The target is a bacteriohemerythrin from Desulfocurvus, a member of a family of iron-containing helical proteins. Its site is a helical surface where acidic side chains lie among aromatic ones, and the binder is a nanobody.

Target sequence: MPRIEWNDSLKLGVAKLDKQHEKLVGLMNDLFDACTQGRGADVVEEAIFEAHDYIDYHFTSEQRLMEEYEYPDLGEHVDEHDDYIVQAADDFAVLREGAGDEAREVLERLTGWWVEHIGGPDRGLADFLRAQGLK

Starting nanobody: QVQLQESGGGLVQPGGSLRLSCAASGSVTSNADYGWYRQTPGNQRELVATIYSYGLIKYADSLKGRFTISRENAENTVYLQMNSLKPEDTAIYYCKYWTNKYYPDAADYWGQGTQVTVSS

A model of the two together, with the target as the first chain:
Amino acid sequence: MPRIEWNDSLKLGVAKLDKQHEKLVGLMNDLFDACTQGRGADVVEEAIFEAHDYIDYHFTSEQRLMEEYEYPDLGEHVDEHDDYIVQAADDFAVLREGAGDEAREVLERLTGWWVEHIGGPDRGLADFLRAQGLK
Amino acid sequence: QVQLQESGGGLVQPGGSLRLSCAASGSVTSNADYGWYRQTPGNQRELVATIYSYGLIKYADSLKGRFTISRENAENTVYLQMNSLKPEDTAIYYCKYWTNKYYPDAADYWGQGTQVTVSS
């Protein structure tokens, strides 16, 4: 399911991250809805650009936190962010130009990544940050 | 502070081509976005094209297919290739640079513009 249900299982216990993740899930769901509900090319394009801007902001915000607190796994975490950004640019291009089954496959990749990233690498980061006193 | 320098404007015959350049200097970041806008006397500036960080591109619908935006990240330069020019493309073309709106120091910067004149 490319649409993400926001719930407490996604909360990591660091207010800044939880707020940004909730916003991000909402933007990914908006993108899913725009692409699958026939809302028109202008709506799809706007959803893509909003997602792009917030993803960039969110990754930069996390990277600044990792740098500030000297997170040991910063390198691997940033690599995952960079990989996602490269793939997402290609995926967004498909969504702007296409419809149908390819678009759905792309949406599943774009949105599904977030559940695993939040629950895995980001939870590791949040656990580390809480141990440093951040809440 | 970011400074933008446009170049490449000039006089061209209908059907001709021009390539505009915009070089950014100062406190430039790699995750900033660029756009080209144009303005005719008595009208507001209108979007021509946007190129986002990592290569996403948006064009004004009426210009799709004739104009191409591109960027050279190593030189902090954005280009606008304009083909099949028409007299109605006559305008001052402005480069815009902006940082992501979610950043606390978000700001927009404009160049001084370069005149494009398509003689009829």

Residues are numbered sequentially along each chain, not by an antibody scheme. All structures and outcomes here are computed rather than measured.

At the start, the binder's CDR2 lies against target F49, H52 and I85, while its CDR3 meets target E50, D53, Y54, D56, Y57 and T60. Each variant is made from the running best and compared with it.

Problem: What is the predicted effect of Y52R, in the binder's CDR2, on binding?

Solution: Positive. Binder Y52 rests against target F49 and H52. Arginine keeps the F49 contact and adds a salt bridge to target D53. Its long chain can lie along a ring while its charged tip meets an acid, which probably explains the gain. Nearby, binder Y54 leaves target I85, and binder L56 trades target F92 for R96. Y52R is carried forward.

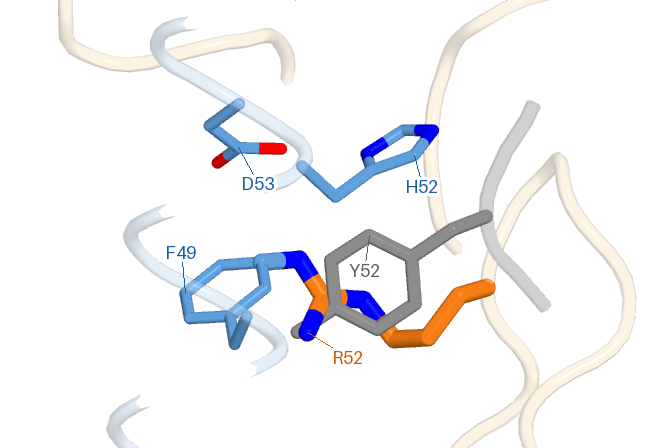
Y52R beside target F49, H52 and D53, with the old side chain in gray, the new one in orange and target residues in blue. Here and below, any dashes link polar atoms that lie close in one sampled model; the text counts only contacts that most of the models share.

Problem: Would K58N, also in CDR2, be a predicted gain or loss for binding?

Solution: A loss. In the running best, binder K58 forms a salt bridge with target E45. The shorter, uncharged asparagine lies against target R96 instead. Other CDR2 residues pick up contacts with target H52, A89 and A93, but these apparently do not repay the lost charge pair. K58 stays.

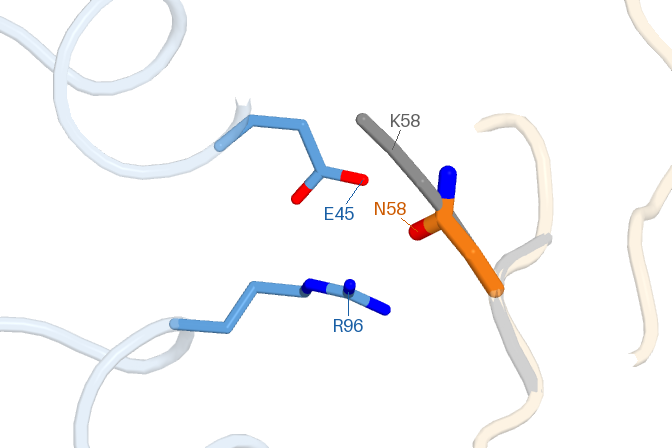
K58N near target E45 and R96, with the old binder laid onto the new pose.

Problem: Is predicted binding preserved in the variant with Y102S, in CDR3?

Solution: No, it is greatly reduced. Binder Y102 hydrogen-bonds to target E50 and packs against target D53, Y54 and Y57. With serine, the complex cannot be modelled with confidence. Serine has a hydroxyl but neither the reach nor the broad face of tyrosine, so it probably leaves this patch uncovered. The edit is dropped.

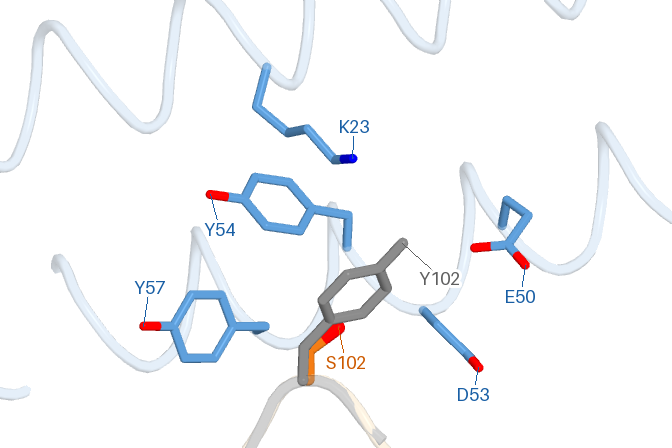
Y102S with target K23, E50, D53, Y54 and Y57.

Problem: Should the K58Y variant be considered a predicted downgrade from the running best?

Solution: Yes, a downgrade. Tyrosine still touches target E45, but packing replaces the lysine's salt bridge. Binder L56 regains target F92, yet the design falls behind. Reaching the acid without a complementary charge seems insufficient, and K58 is kept.

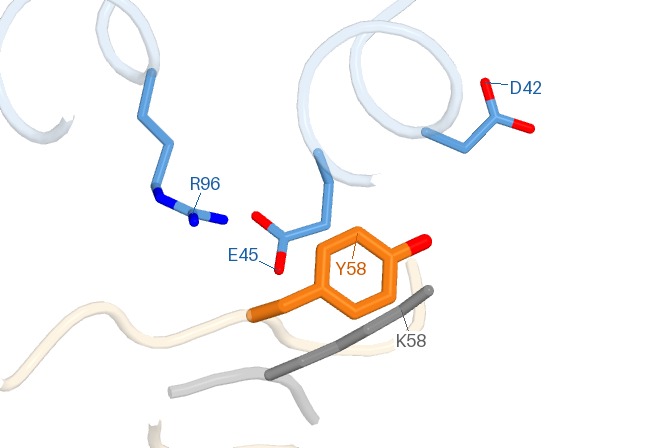
K58Y with target D42, E45 and R96.

Problem: Choose one label for the predicted effect of K58I: beneficial, detrimental or neutral.

Solution: Detrimental. Isoleucine nestles against target E45, F49 and R96 but cannot form the salt bridge. Binder R52 gains contact with target H52 and binder Y54 with target I85, while binder L56 loses target R96. Polar, aromatic and aliphatic replacements have now all fallen short, which points to the value of positive charge at 58. The edit is set aside.

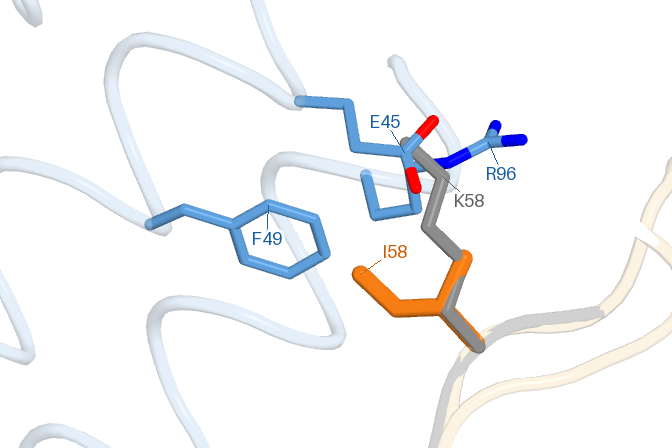
K58I near target E45, F49 and R96, with the old binder superimposed on the new pose.

Problem: Is complex formation predicted to be favoured or disfavoured by Y103D, in CDR3?

Solution: Favoured. Binder Y103 hydrogen-bonds to target D56 and T60 and packs against target Y57 and T60. Aspartate exchanges all this for a salt bridge with target R64, a basic residue on a largely acidic surface.

The rest of the interface adjusts. Binder N31 gains a hydrogen bond to target T60, and binder R52 and Y54 settle against target H52 and D56, respectively. Binder K58 loses its bridge to target E45, and binder N100 loses contacts with target D53 and D56. The new charge pair is a plausible source of the net gain, and Y103D joins the running best.

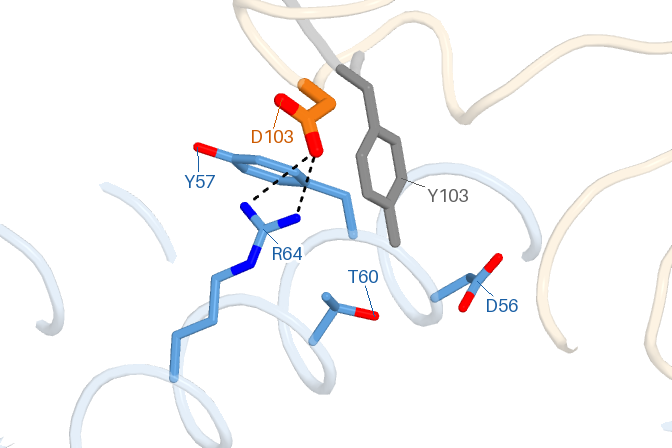
Y103D with target D56, Y57, T60 and R64.

Problem: How is Y102F expected to affect binding?

Solution: Neutral. Phenylalanine gives up the hydrogen bond to target E50 but keeps the packing against target D53, Y54 and Y57. Together with the serine result, this suggests that the ring matters and the hydroxyl is dispensable. The running best keeps Y102.

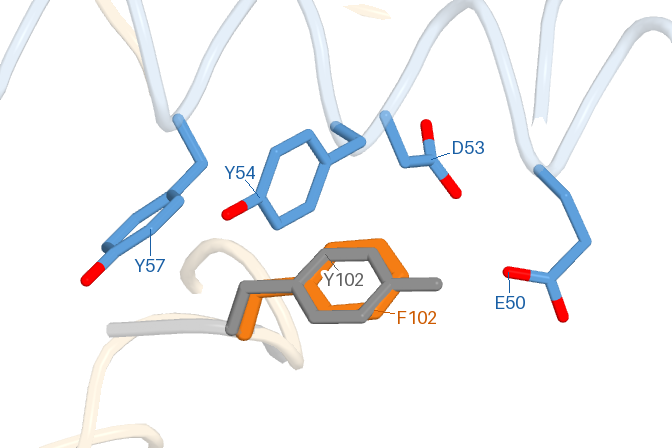
Y102F with target E50, D53, Y54 and Y57.

Problem: Would I57T, in CDR2, be a gain or a loss for modelled binding?

Solution: Neither one. Binder residue 57 hydrogen-bonds to target R96 through its backbone, which threonine does as well as isoleucine. Binder Y54 slips off target H52 at no evident cost. I57 remains.

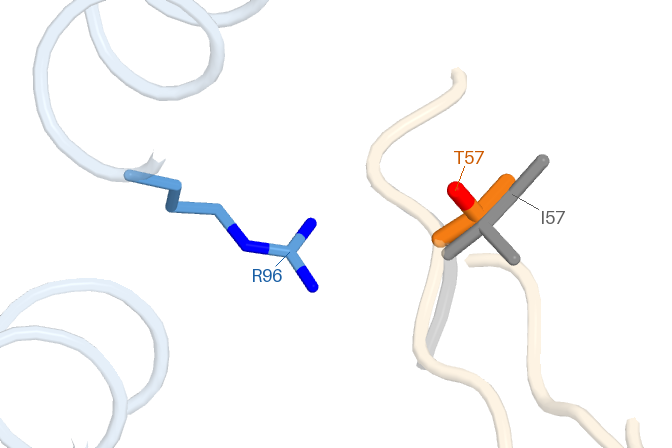
I57T beside target R96.

Problem: Is predicted binding preserved when K58Y is made in the running best that carries D103?

Solution: No, it drops sharply. Here binder K58 lies against target F49, and replacing it with tyrosine leaves no reliable pose. The direction matches the earlier K58Y variant, but the penalty is larger. Since this lysine has no salt bridge to lose, its contacts do not explain the difference. The edit is not kept.

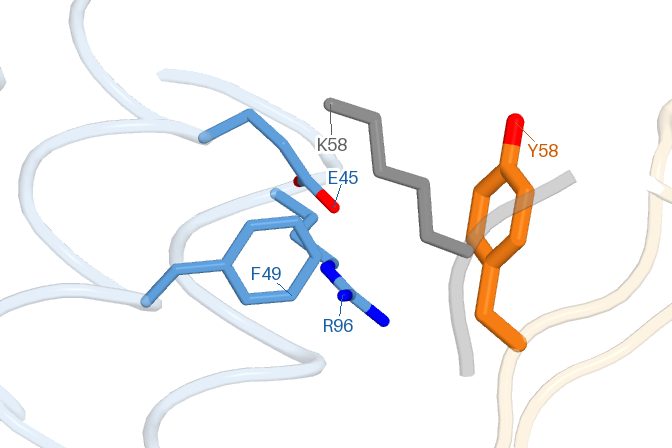
K58Y with target E45, F49 and R96.

Problem: Is the variant combining Y54L and K58R in CDR2 with Y102F in CDR3 a predicted downgrade from the running best?

Solution: No, an upgrade. Binder L54 covers target H52, D56 and I85, as the tyrosine does. Binder R58 stays on target F49 and adds salt bridges to target E45 and E46, its broad charged group being well suited to neighbouring acids. Binder F102 keeps the ring contacts without the hydrogen bond to target E50, and binder D103 gains contact with target Y57.

Y102F alone is neutral, so the gain probably involves the CDR2 edits. The new bridges make K58R an attractive explanation, but no variant separates it from Y54L. All three are carried forward.

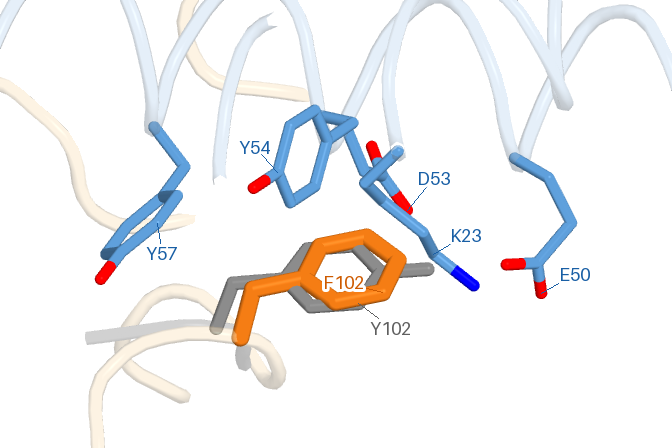
Y102F, one of this variant's edits, with target K23, E50, D53, Y54 and Y57.

Problem: Is T50V, in CDR2, best labelled beneficial, detrimental or neutral for predicted binding?

Solution: Detrimental. Neither threonine nor valine at binder position 50 touches the target consistently. Binder L54 gains a backbone hydrogen bond to target H52, and binder D103 loses target Y57. These shifts give no clear explanation, and the effect may be indirect. T50 stays.

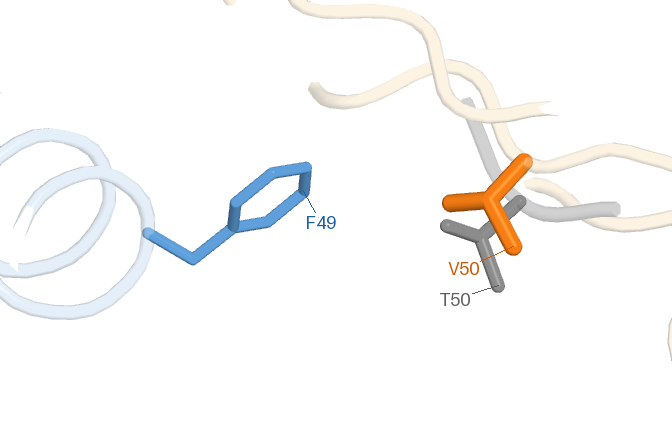
T50V with target F49.

Problem: Does S53H, in CDR2, favour or disfavour the modelled complex?

Solution: It favours it. Serine and histidine at binder position 53 both hydrogen-bond to target D56. Elsewhere, binder P104 comes to rest on target Y57, binder L54 leaves target H52, and binder framework residue D61 approaches the like-charged target D42. The larger histidine may seat the loop better, but these mixed changes do not settle the cause. S53H enters the running best.

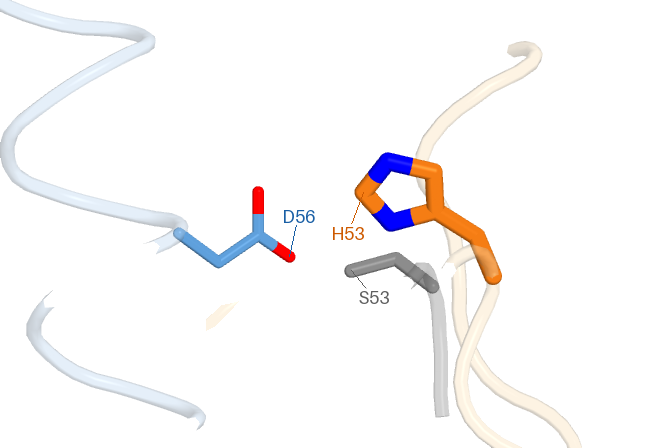
S53H beside target D56.

Problem: What is the predicted effect of I57T in CDR2 together with A107V and D108E in CDR3?

Solution: Neutral. Binder T57 again preserves the backbone hydrogen bond to target R96, and binder positions 107 and 108 make no lasting target contact before or after. A close approach between the like charges of binder D33 and target D56 disappears without a net benefit. None of these edits is kept.

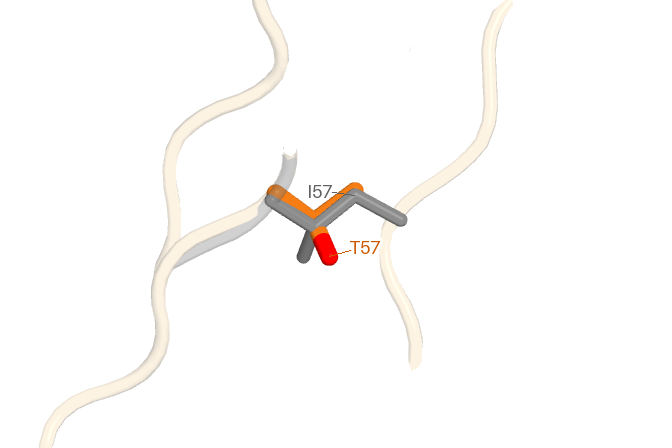
I57T, with no target residue close enough to be drawn.

Problem: Would F102T, in CDR3, be an expected gain or loss for binding?

Solution: A large loss. Binder F102 lies across target D53, Y54 and Y57, and with threonine no dependable pose emerges. As with serine, a small polar side chain seems unable to replace the ring. F102 stays.

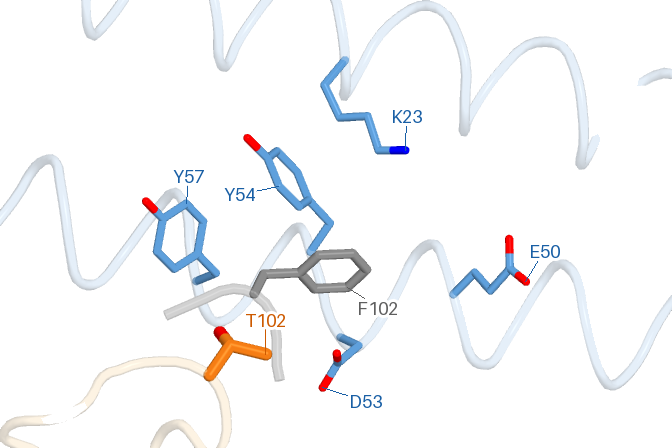
F102T with target K23, E50, D53, Y54 and Y57.

Problem: Is predicted binding preserved with R52D, L54R and I57V together in CDR2?

Solution: No, it is severely reduced, and the binder cannot be placed with confidence. R52D removes the arginine that packs against target F49 and H52 and pairs with target D53, putting an acid near an acid. L54R brings a charge to a position touching target D56 and the hydrophobic I85. I57V alters a residue that contacts target R96 through its backbone. The charge reversal is a likely cause, but the edits are not separated, and all are dropped.

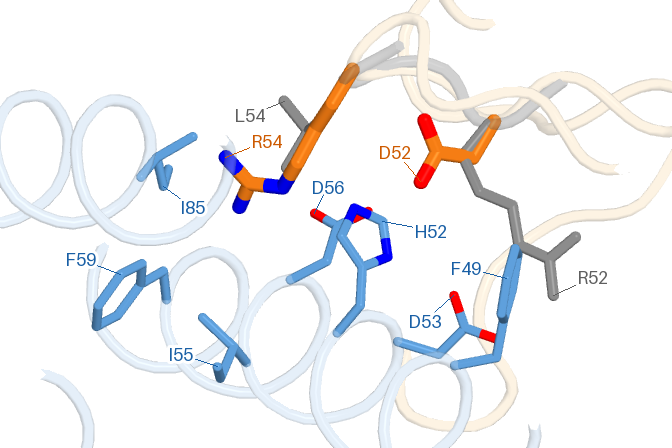
L54R and R52D near target F49, H52, D53, D56 and I85, with the variant laid onto the earlier design's pose.

The overall best design carries Y52R, S53H, Y54L, K58R, Y102F and Y103D. Its interface is confidently modelled, and it is predicted to bind far better than the start.

Final nanobody: QVQLQESGGGLVQPGGSLRLSCAASGSVTSNADYGWYRQTPGNQRELVATIRHLGLIRYADSLKGRFTISRENAENTVYLQMNSLKPEDTAIYYCKYWTNKFDPDAADYWGQGTQVTVSS

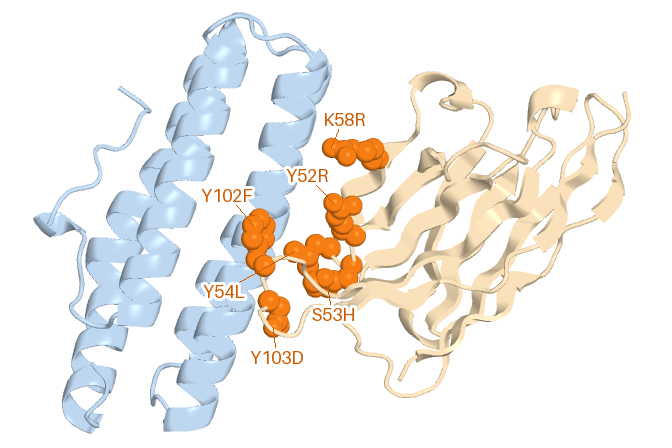
The whole final complex, with the target in pale blue, the binder in pale orange and the side chains that differ from the start as orange spheres.

For this target, the predictions favour an aromatic anchor with matched charges around it. Binder position 102 needs a ring, tyrosine or phenylalanine, over target D53, Y54 and Y57. Arginine suits binder 52, beside target F49 and D53, and a long basic side chain suits binder 58, near target E45 and E46. Aspartate at binder 103 complements target R64, and histidine at binder 53 is preferred to serine against target D56.

Unedited binder residues complete the modelled interface: L56 covers target F49 and H52, and K101 pairs with target E50. Binder 54 accommodates leucine or tyrosine against target I85, and binder 57 accepts isoleucine or threonine, since its backbone makes the bond.

The predictions argue against small polar residues at binder 102, uncharged residues at 58 and valine in place of T50. An acid at 52 combined with arginine at 54 is also best avoided, though their separate effects are unknown.